Side-chain changes in a minibinder against an Aphanomyces MYND-type domain-containing protein

A surface that mixes charged side chains, exposed hydrophobic groups and open loops poses a chemical problem: a binder must cover the nonpolar parts while replacing the water it displaces from the polar ones. Here that surface belongs to a MYND-type domain-containing protein from Aphanomyces, and the binder is a helical protein of 73 residues. All structures and binding effects described are computed predictions, not measurements.

Target sequence: MEVCGHPLCVEAGTKTCSRCHVRRYCSRECQASDWKAHKPVCAARQPRWHERIPRTRVYERFVVSFQLRVEDEYVFGGEMVGTYGEQTGGEPCAPQFMAYVQLAKAKSVLPSDWTDEDDRQLMQLASGAIHSAIEQSDVVTRFGYGEQLVLRALAETIVGPLGQWVDKY

Starting binder: MSRYLRRIFRELAEEYPEQMERFLEEVPHLRSVADFADWLAENGLDDPAQDPNSPASLFYDLWGYYQSRYRRR

Backbone model:
Amino acid sequence: MEVCGHPLCVEAGTKTCSRCHVRRYCSRECQASDWKAHKPVCAARQPRWHERIPRTRVYERFVVSFQLRVEDEYVFGGEMVGTYGEQTGGEPCAPQFMAYVQLAKAKSVLPSDWTDEDDRQLMQLASGAIHSAIEQSDVVTRFGYGEQLVLRALAETIVGPLGQWVDKY
Amino acid sequence: MSRYLRRIFRELAEEYPEQMERFLEEVPHLRSVADFADWLAENGLDDPAQDPNSPASLFYDLWGYYQSRYRRR
């Protein structure tokens, strides 16, 4: 077992940084006290949201970023986009998701080798899923702790800070 | 502010008073998810035990509320 990454600690590093998945810590306290030193190395070690995973799992994560953002807009601002908007007479989910995909392409957040086949597969997966929102706890259960922040950052890159997506409509 | 958000505000202020005080001072400057994530790490609020009801999850909900209000101005 590797030793805790905090330079003054000799305990076993039983836990792994949820962001880079490399640096080990014995405890939350050691992780926090090490963060200022670890942060630049952590950022350099973080794969992009789509890297090092099978393409079929990339589609799933991308769709979940939309679903999580829809829930965040509702919970924090009372804004009804996605399924919440559709259920109350607003724009259907499919056009909203298609716009989200186009913004993602404009922001260059998709894999650089993304093709029309990827679009077709993405839309097929999305067609059922976009009619529901997803909570942070579901993201953690499905993809692991830390992924909820990764996918939230992805959505923020695509549609802007919370509240700005609704203003565009 | 919703009933839910008021409840978690009270819970965090009671259970994590020092972190709540720092949060309220810094939240206007936490402009992105990345900034908020750094704040969590700096304050020992990252949850390596993967608890979705952790203080990190509750602080995110408050942060999301303040961001939606600041951004809409």

Engineered into the starting binder, S32→A + Q50→H + S57→Y + R72→H is predicted to loosen binding. In the starting model, binder Q50 rests on target Y145, S57 hydrogen-bonds to target Q136, and R72 forms a salt bridge with target E79. The variant has no reliable pose, but a mostly neutral histidine would replace that charge pair poorly, and tyrosine may be too large for the serine's place.

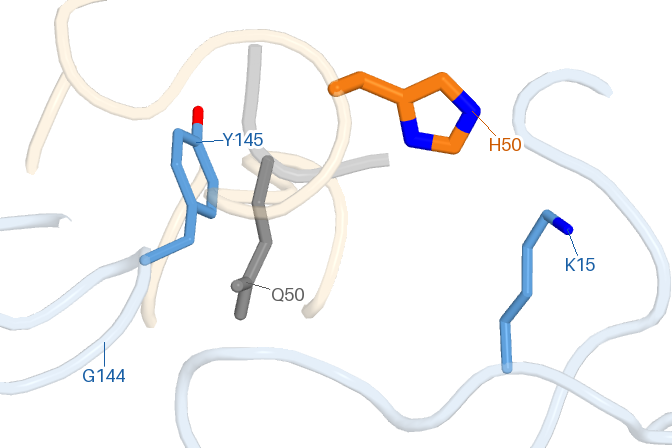
Binder Q50→H laid onto the earlier pose, with the old side chain gray, the new one orange, and target K15, G144 and Y145 blue. Only one of the repeated predictions is pictured each time, with dashes for its possible hydrogen bonds; the text follows the consensus of the predictions, so the two can differ.

Between the starting binder and the L5→V + L40→H + D47→S + Q67→E variant, the stronger predicted binder is the starting one. Serine cannot keep the salt bridge from binder D47 to target R28. The other positions have little or no target contact, and with no dependable model of the variant, the cause stays open.

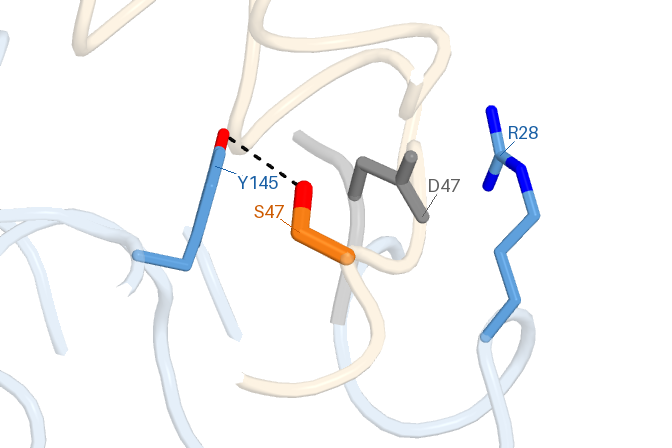
Binder D47→S with target R28 and Y145.

When introduced into the starting binder, D46→S + P48→L + G64→A + R71→N greatly improves predicted binding. Binder R71 lay against target P161, whereas N71 hydrogen-bonds to the backbone of target L162, packs on G163 and Q164, and bonds to Q164 through its own backbone. A short amide plausibly suits this loop's exposed peptide groups. Binder A64 sets a methyl group on target F76, and L48 packs on target R28, where glycine and proline made only marginal contact. The gain comes although S46 gives up a salt bridge to target R19 and binder Y60 leaves target F76. No single change can be credited, and all four are carried forward.

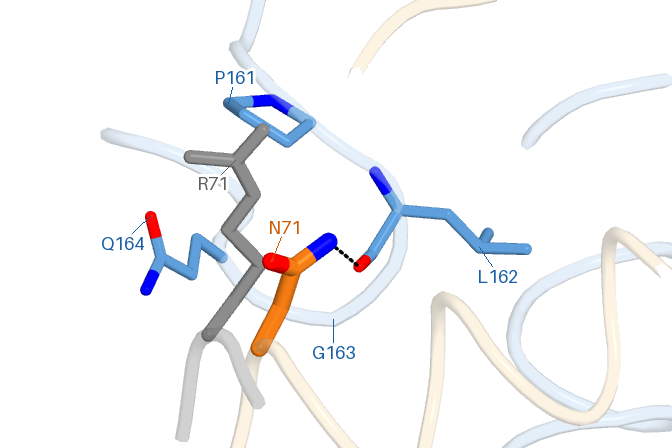
Binder R71→N with target P161, L162, G163 and Q164.

For the R31→H + L48→A variant, predicted binding stays about level with the best design so far. Binder position 31 only grazes target E156 either way. A48 trades the leucine's contact with target R28 for packing on target T16 and S18 and a backbone hydrogen bond to T16, while binder Y16 takes up R28. The rearranged contacts may offset the loss, and neither change is kept.

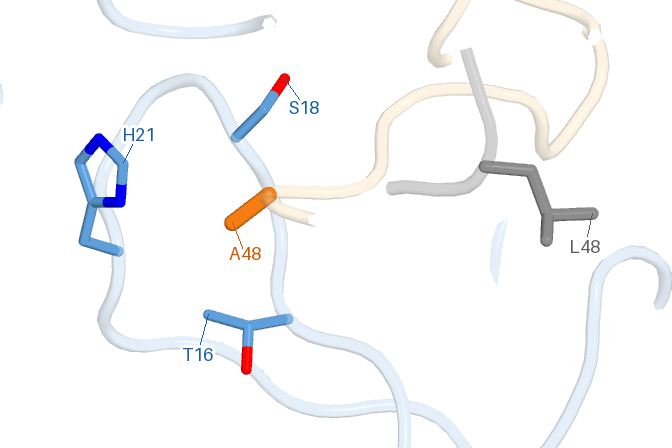
Binder L48→A with target T16, S18 and H21, the old binder laid onto the new pose.

With Y16→Q + Y60→E, the binder is expected to hold the target far more loosely. Binder Y16 has no steady contact in the best design so far, but Y60 hydrogen-bonds to target D72 and R152 and packs on L149. Glutamate removes the ring and would bring a negative charge near D72, a likely reason that no credible pose emerges.

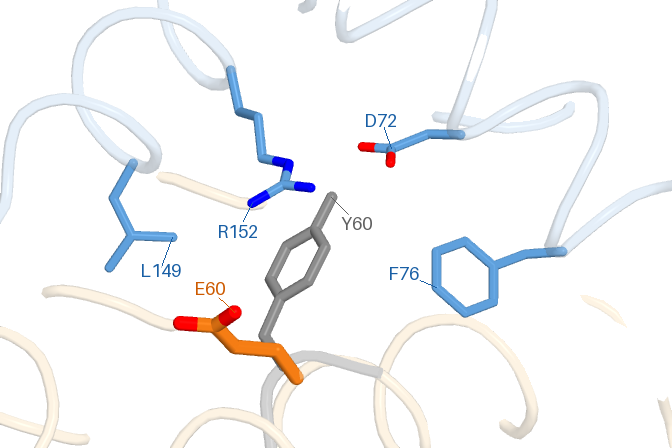
Binder Y60→E laid onto the earlier pose, with target D72, F76, L149 and R152.

In the case of A37→V + L48→P, predicted binding gets worse. Binder V37 packs on target R19 and L149, where alanine only brushed R19, and P48 rests on target S18 instead of R28. Binder V33 loses target L149, D38 loses target W35, and Y60 no longer packs on target D72. Proline may constrain the backbone unfavorably here, although the two changes are not separated.

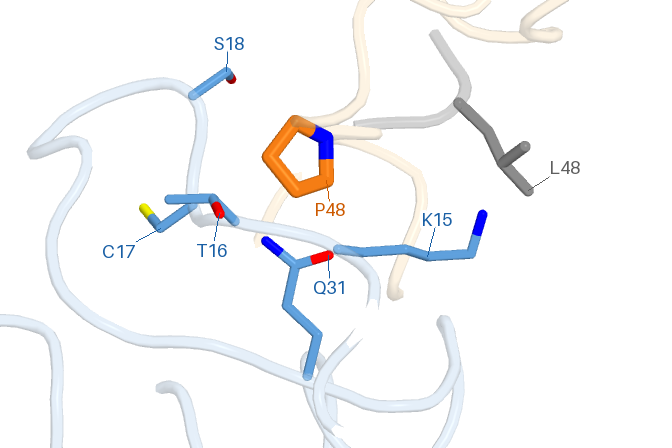
Binder L48→P with target K15, T16, C17, S18 and Q31, the old binder laid onto the new pose.

Built into the best design so far, Y4→S + A37→V tightens predicted binding. Binder V37 again reaches target R19 and L149, while position 4 makes no steady contact before or after. Binder Q50 gains a backbone hydrogen bond to target Q148 and Y60 returns to target F76, though V33, D38 and R72 each lose some packing. Valine's branched side chain plausibly fills the space beside L149, but given the previous result, any benefit seems to depend on the accompanying change. Both changes are carried forward.

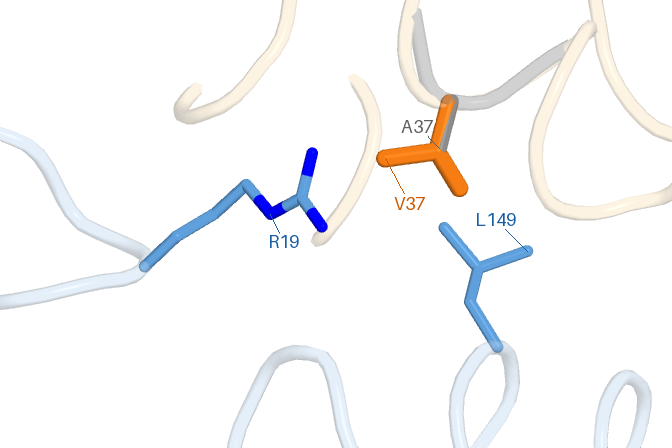
Binder A37→V with target R19 and L149.

Comparing the M20→I + E26→D + V37→M + D51→G variant with the best design so far, the models favor the latter. Binder M37 touches the same target residues as valine, and positions 20 and 26 lie off the interface. G51 nearly loses the aspartate's contact with target Y145, and binder Q50 also leaves that ring. A more flexible loop with less hold on Y145 may outweigh new packing on target R28 and W35.

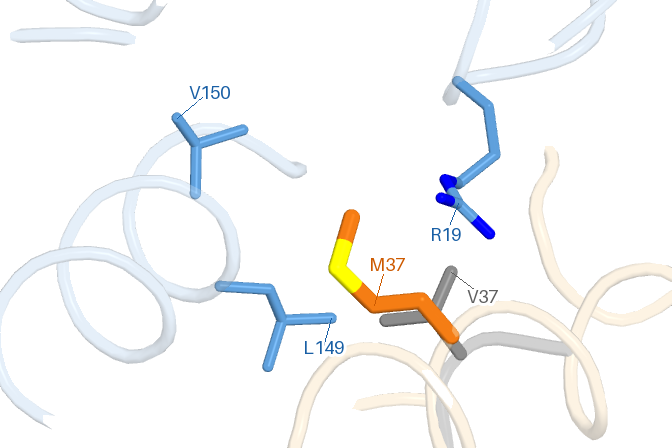
Binder V37→M with target R19, L149 and V150.

Introducing I8→T + H29→R impairs predicted binding. Neither binder position contacts the target steadily, before or after. Binder D47 loses its hydrogen bond to target S18 and Q50 loses target G146 and Q148, while contacts form with target Q136, L162 and E79. The effect appears indirect, perhaps because polar threonine supports the binder's fold less well than isoleucine.

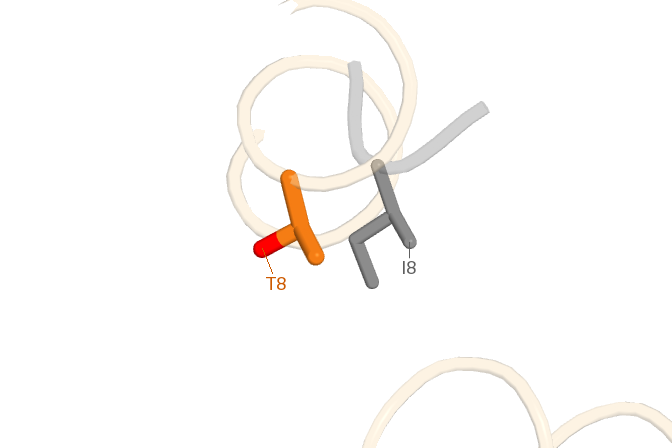
Binder I8→T, with no target residue close enough to draw.

For the D35→E + W63→Y variant, binding is expected to deteriorate. Binder W63 only skims target E156, Y63 makes no steady contact, and position 35 makes none in either form. Binder D38 stops packing on target K39, D47 loses target S18, and Q50 loses target G146, while S68 gains target L162. These shifts suggest altered seating but do not identify the cause.

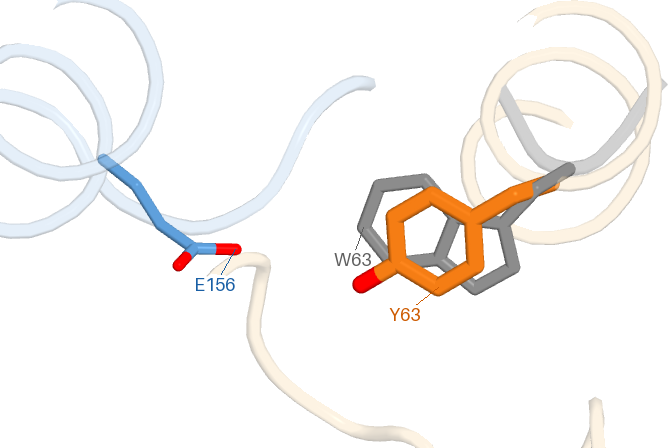
Binder W63→Y with target E156.

Carrying R31→L + G44→A + Y60→D + R72→D, the binder is predicted to bind far more weakly, and no trustworthy pose is found. Aspartate at binder position 60 cannot supply the ring that packs on target F76, L149 and R152. Binder G44 bonds through its backbone to target R28, in a loop that may need glycine's flexibility. Binder R72 bonds to the backbone of target G77, and aspartate there would reverse the charge near target E79.

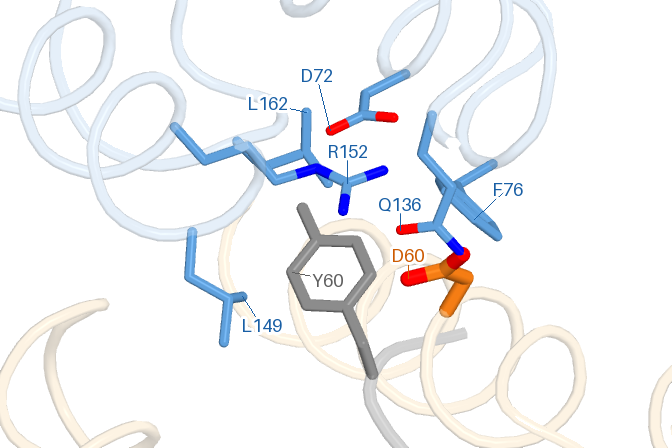
Binder Y60→D laid onto the earlier pose, with target D72, F76, Q136, L149, R152 and L162.

As for I8→T + D35→E, predicted binding gets much worse. Neither binder position has a steady target contact, yet the same contacts with target K39, S18 and G146 disappear as with D35→E + W63→Y. Each change has already appeared in a weaker design, so their costs may add, but the contacts do not explain the size of the drop.

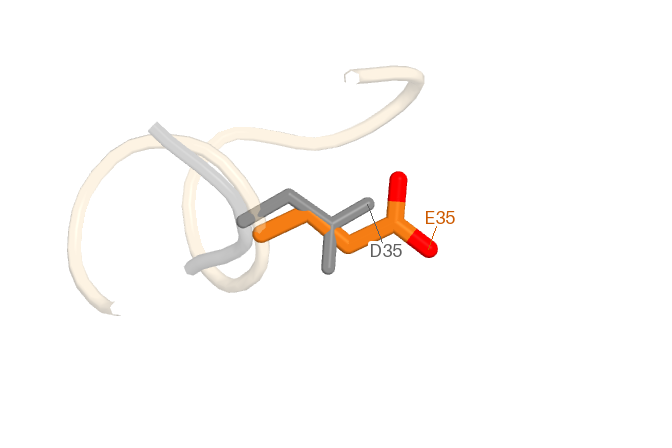
Binder D35→E, with no target residue near enough to show.

Placed in the best design so far, A34→D + V37→A + A64→G + N71→Y sharply loosens predicted binding. The changes at binder positions 37 and 64 remove the carbon atoms that reach target L149 and F76, and tyrosine replaces the amide that bonds to the backbone of target L162. D34 also adds a charge beside binder V33, which lies on target E156. No reliable pose is available to apportion the loss.

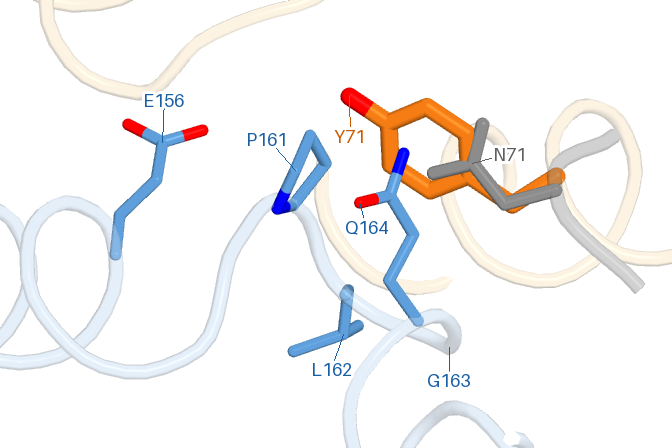
Binder N71→Y with target E156, P161, L162, G163 and Q164.

Of the D38→T + Y60→D + S68→A + N71→G variant and the best design so far, the latter is by far the stronger predicted binder. Threonine cannot keep binder D38's salt bridge to target K39, aspartate again replaces the Y60 ring, and glycine has no side chain to offer the target's L162 loop. Binder S68 makes only glancing contact. Losing several anchors together probably explains why the variant cannot be placed with confidence.

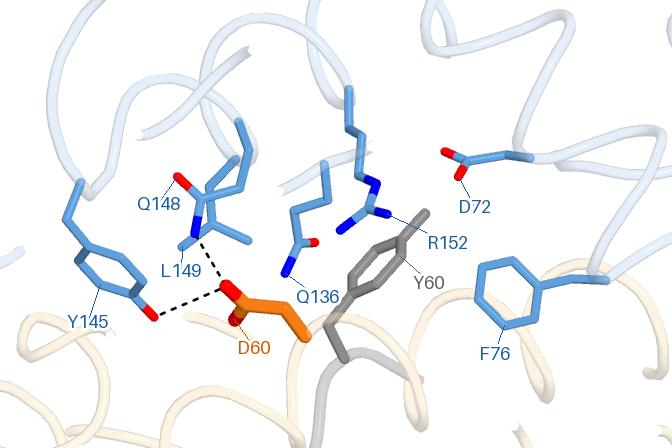
Binder Y60→D with target D72, F76, Q136, Y145, Q148, L149 and R152.

When introduced together, G44→N + Y60→E + D61→E + Y65→H severely impairs predicted binding and leaves the pose uncertain. Binder Y60 and D61 both pack on target F76, Y65 lies at its edge, and G44 bonds to target R28. Every design with an acid at position 60 fares far worse, which points to the tyrosine's importance, although it is never changed alone.

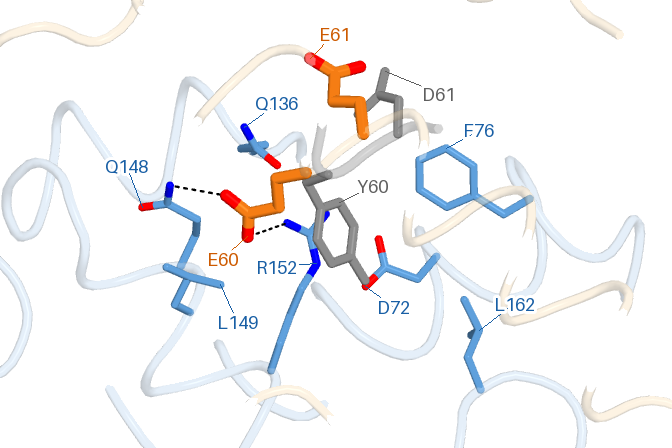
Binder Y60→E + D61→E with target D72, F76, Q136, Q148, L149, R152 and L162.

The best design overall carries Y4→S + A37→V + D46→S + P48→L + G64→A + R71→N. It has a confidently modeled interface and is predicted to bind far better than the starting binder.

Final binder: MSRSLRRIFRELAEEYPEQMERFLEEVPHLRSVADFVDWLAENGLSDLAQDPNSPASLFYDLWAYYQSRYNRR

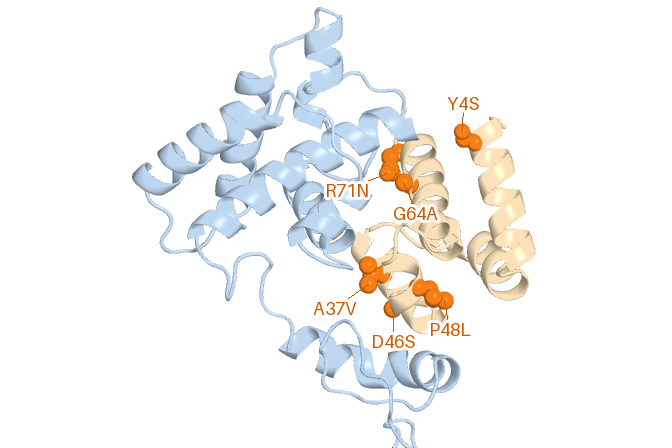
The final complex, with the target pale blue, the binder pale orange, and side chains that differ from the start as orange spheres.

The predictions favor a tyrosine at binder position 60, with its ring against target F76, L149 and R152 and hydrogen bonds to D72 and R152. Compact nonpolar side chains accompany it: binder A64 on target F76, V37 on target R19 and L149, and V33 on target R152, A153 and E156. Around these, the favored design pairs an amide at position 71 with the target's L162 loop, an acid at 38 with target K39, D47 with target S18, and R72 with the backbone of target G77. Binder G44 bonds to target R28, A41 and E42 cover target W35, and Q50, D51 and P52 surround target Y145.

The models disfavor designs with an acid at binder position 60, tyrosine or glycine at 71, or replacements for G44, though all these come with other changes. They also caution against treating binder I8 and D35 as free to vary simply because they do not touch the target.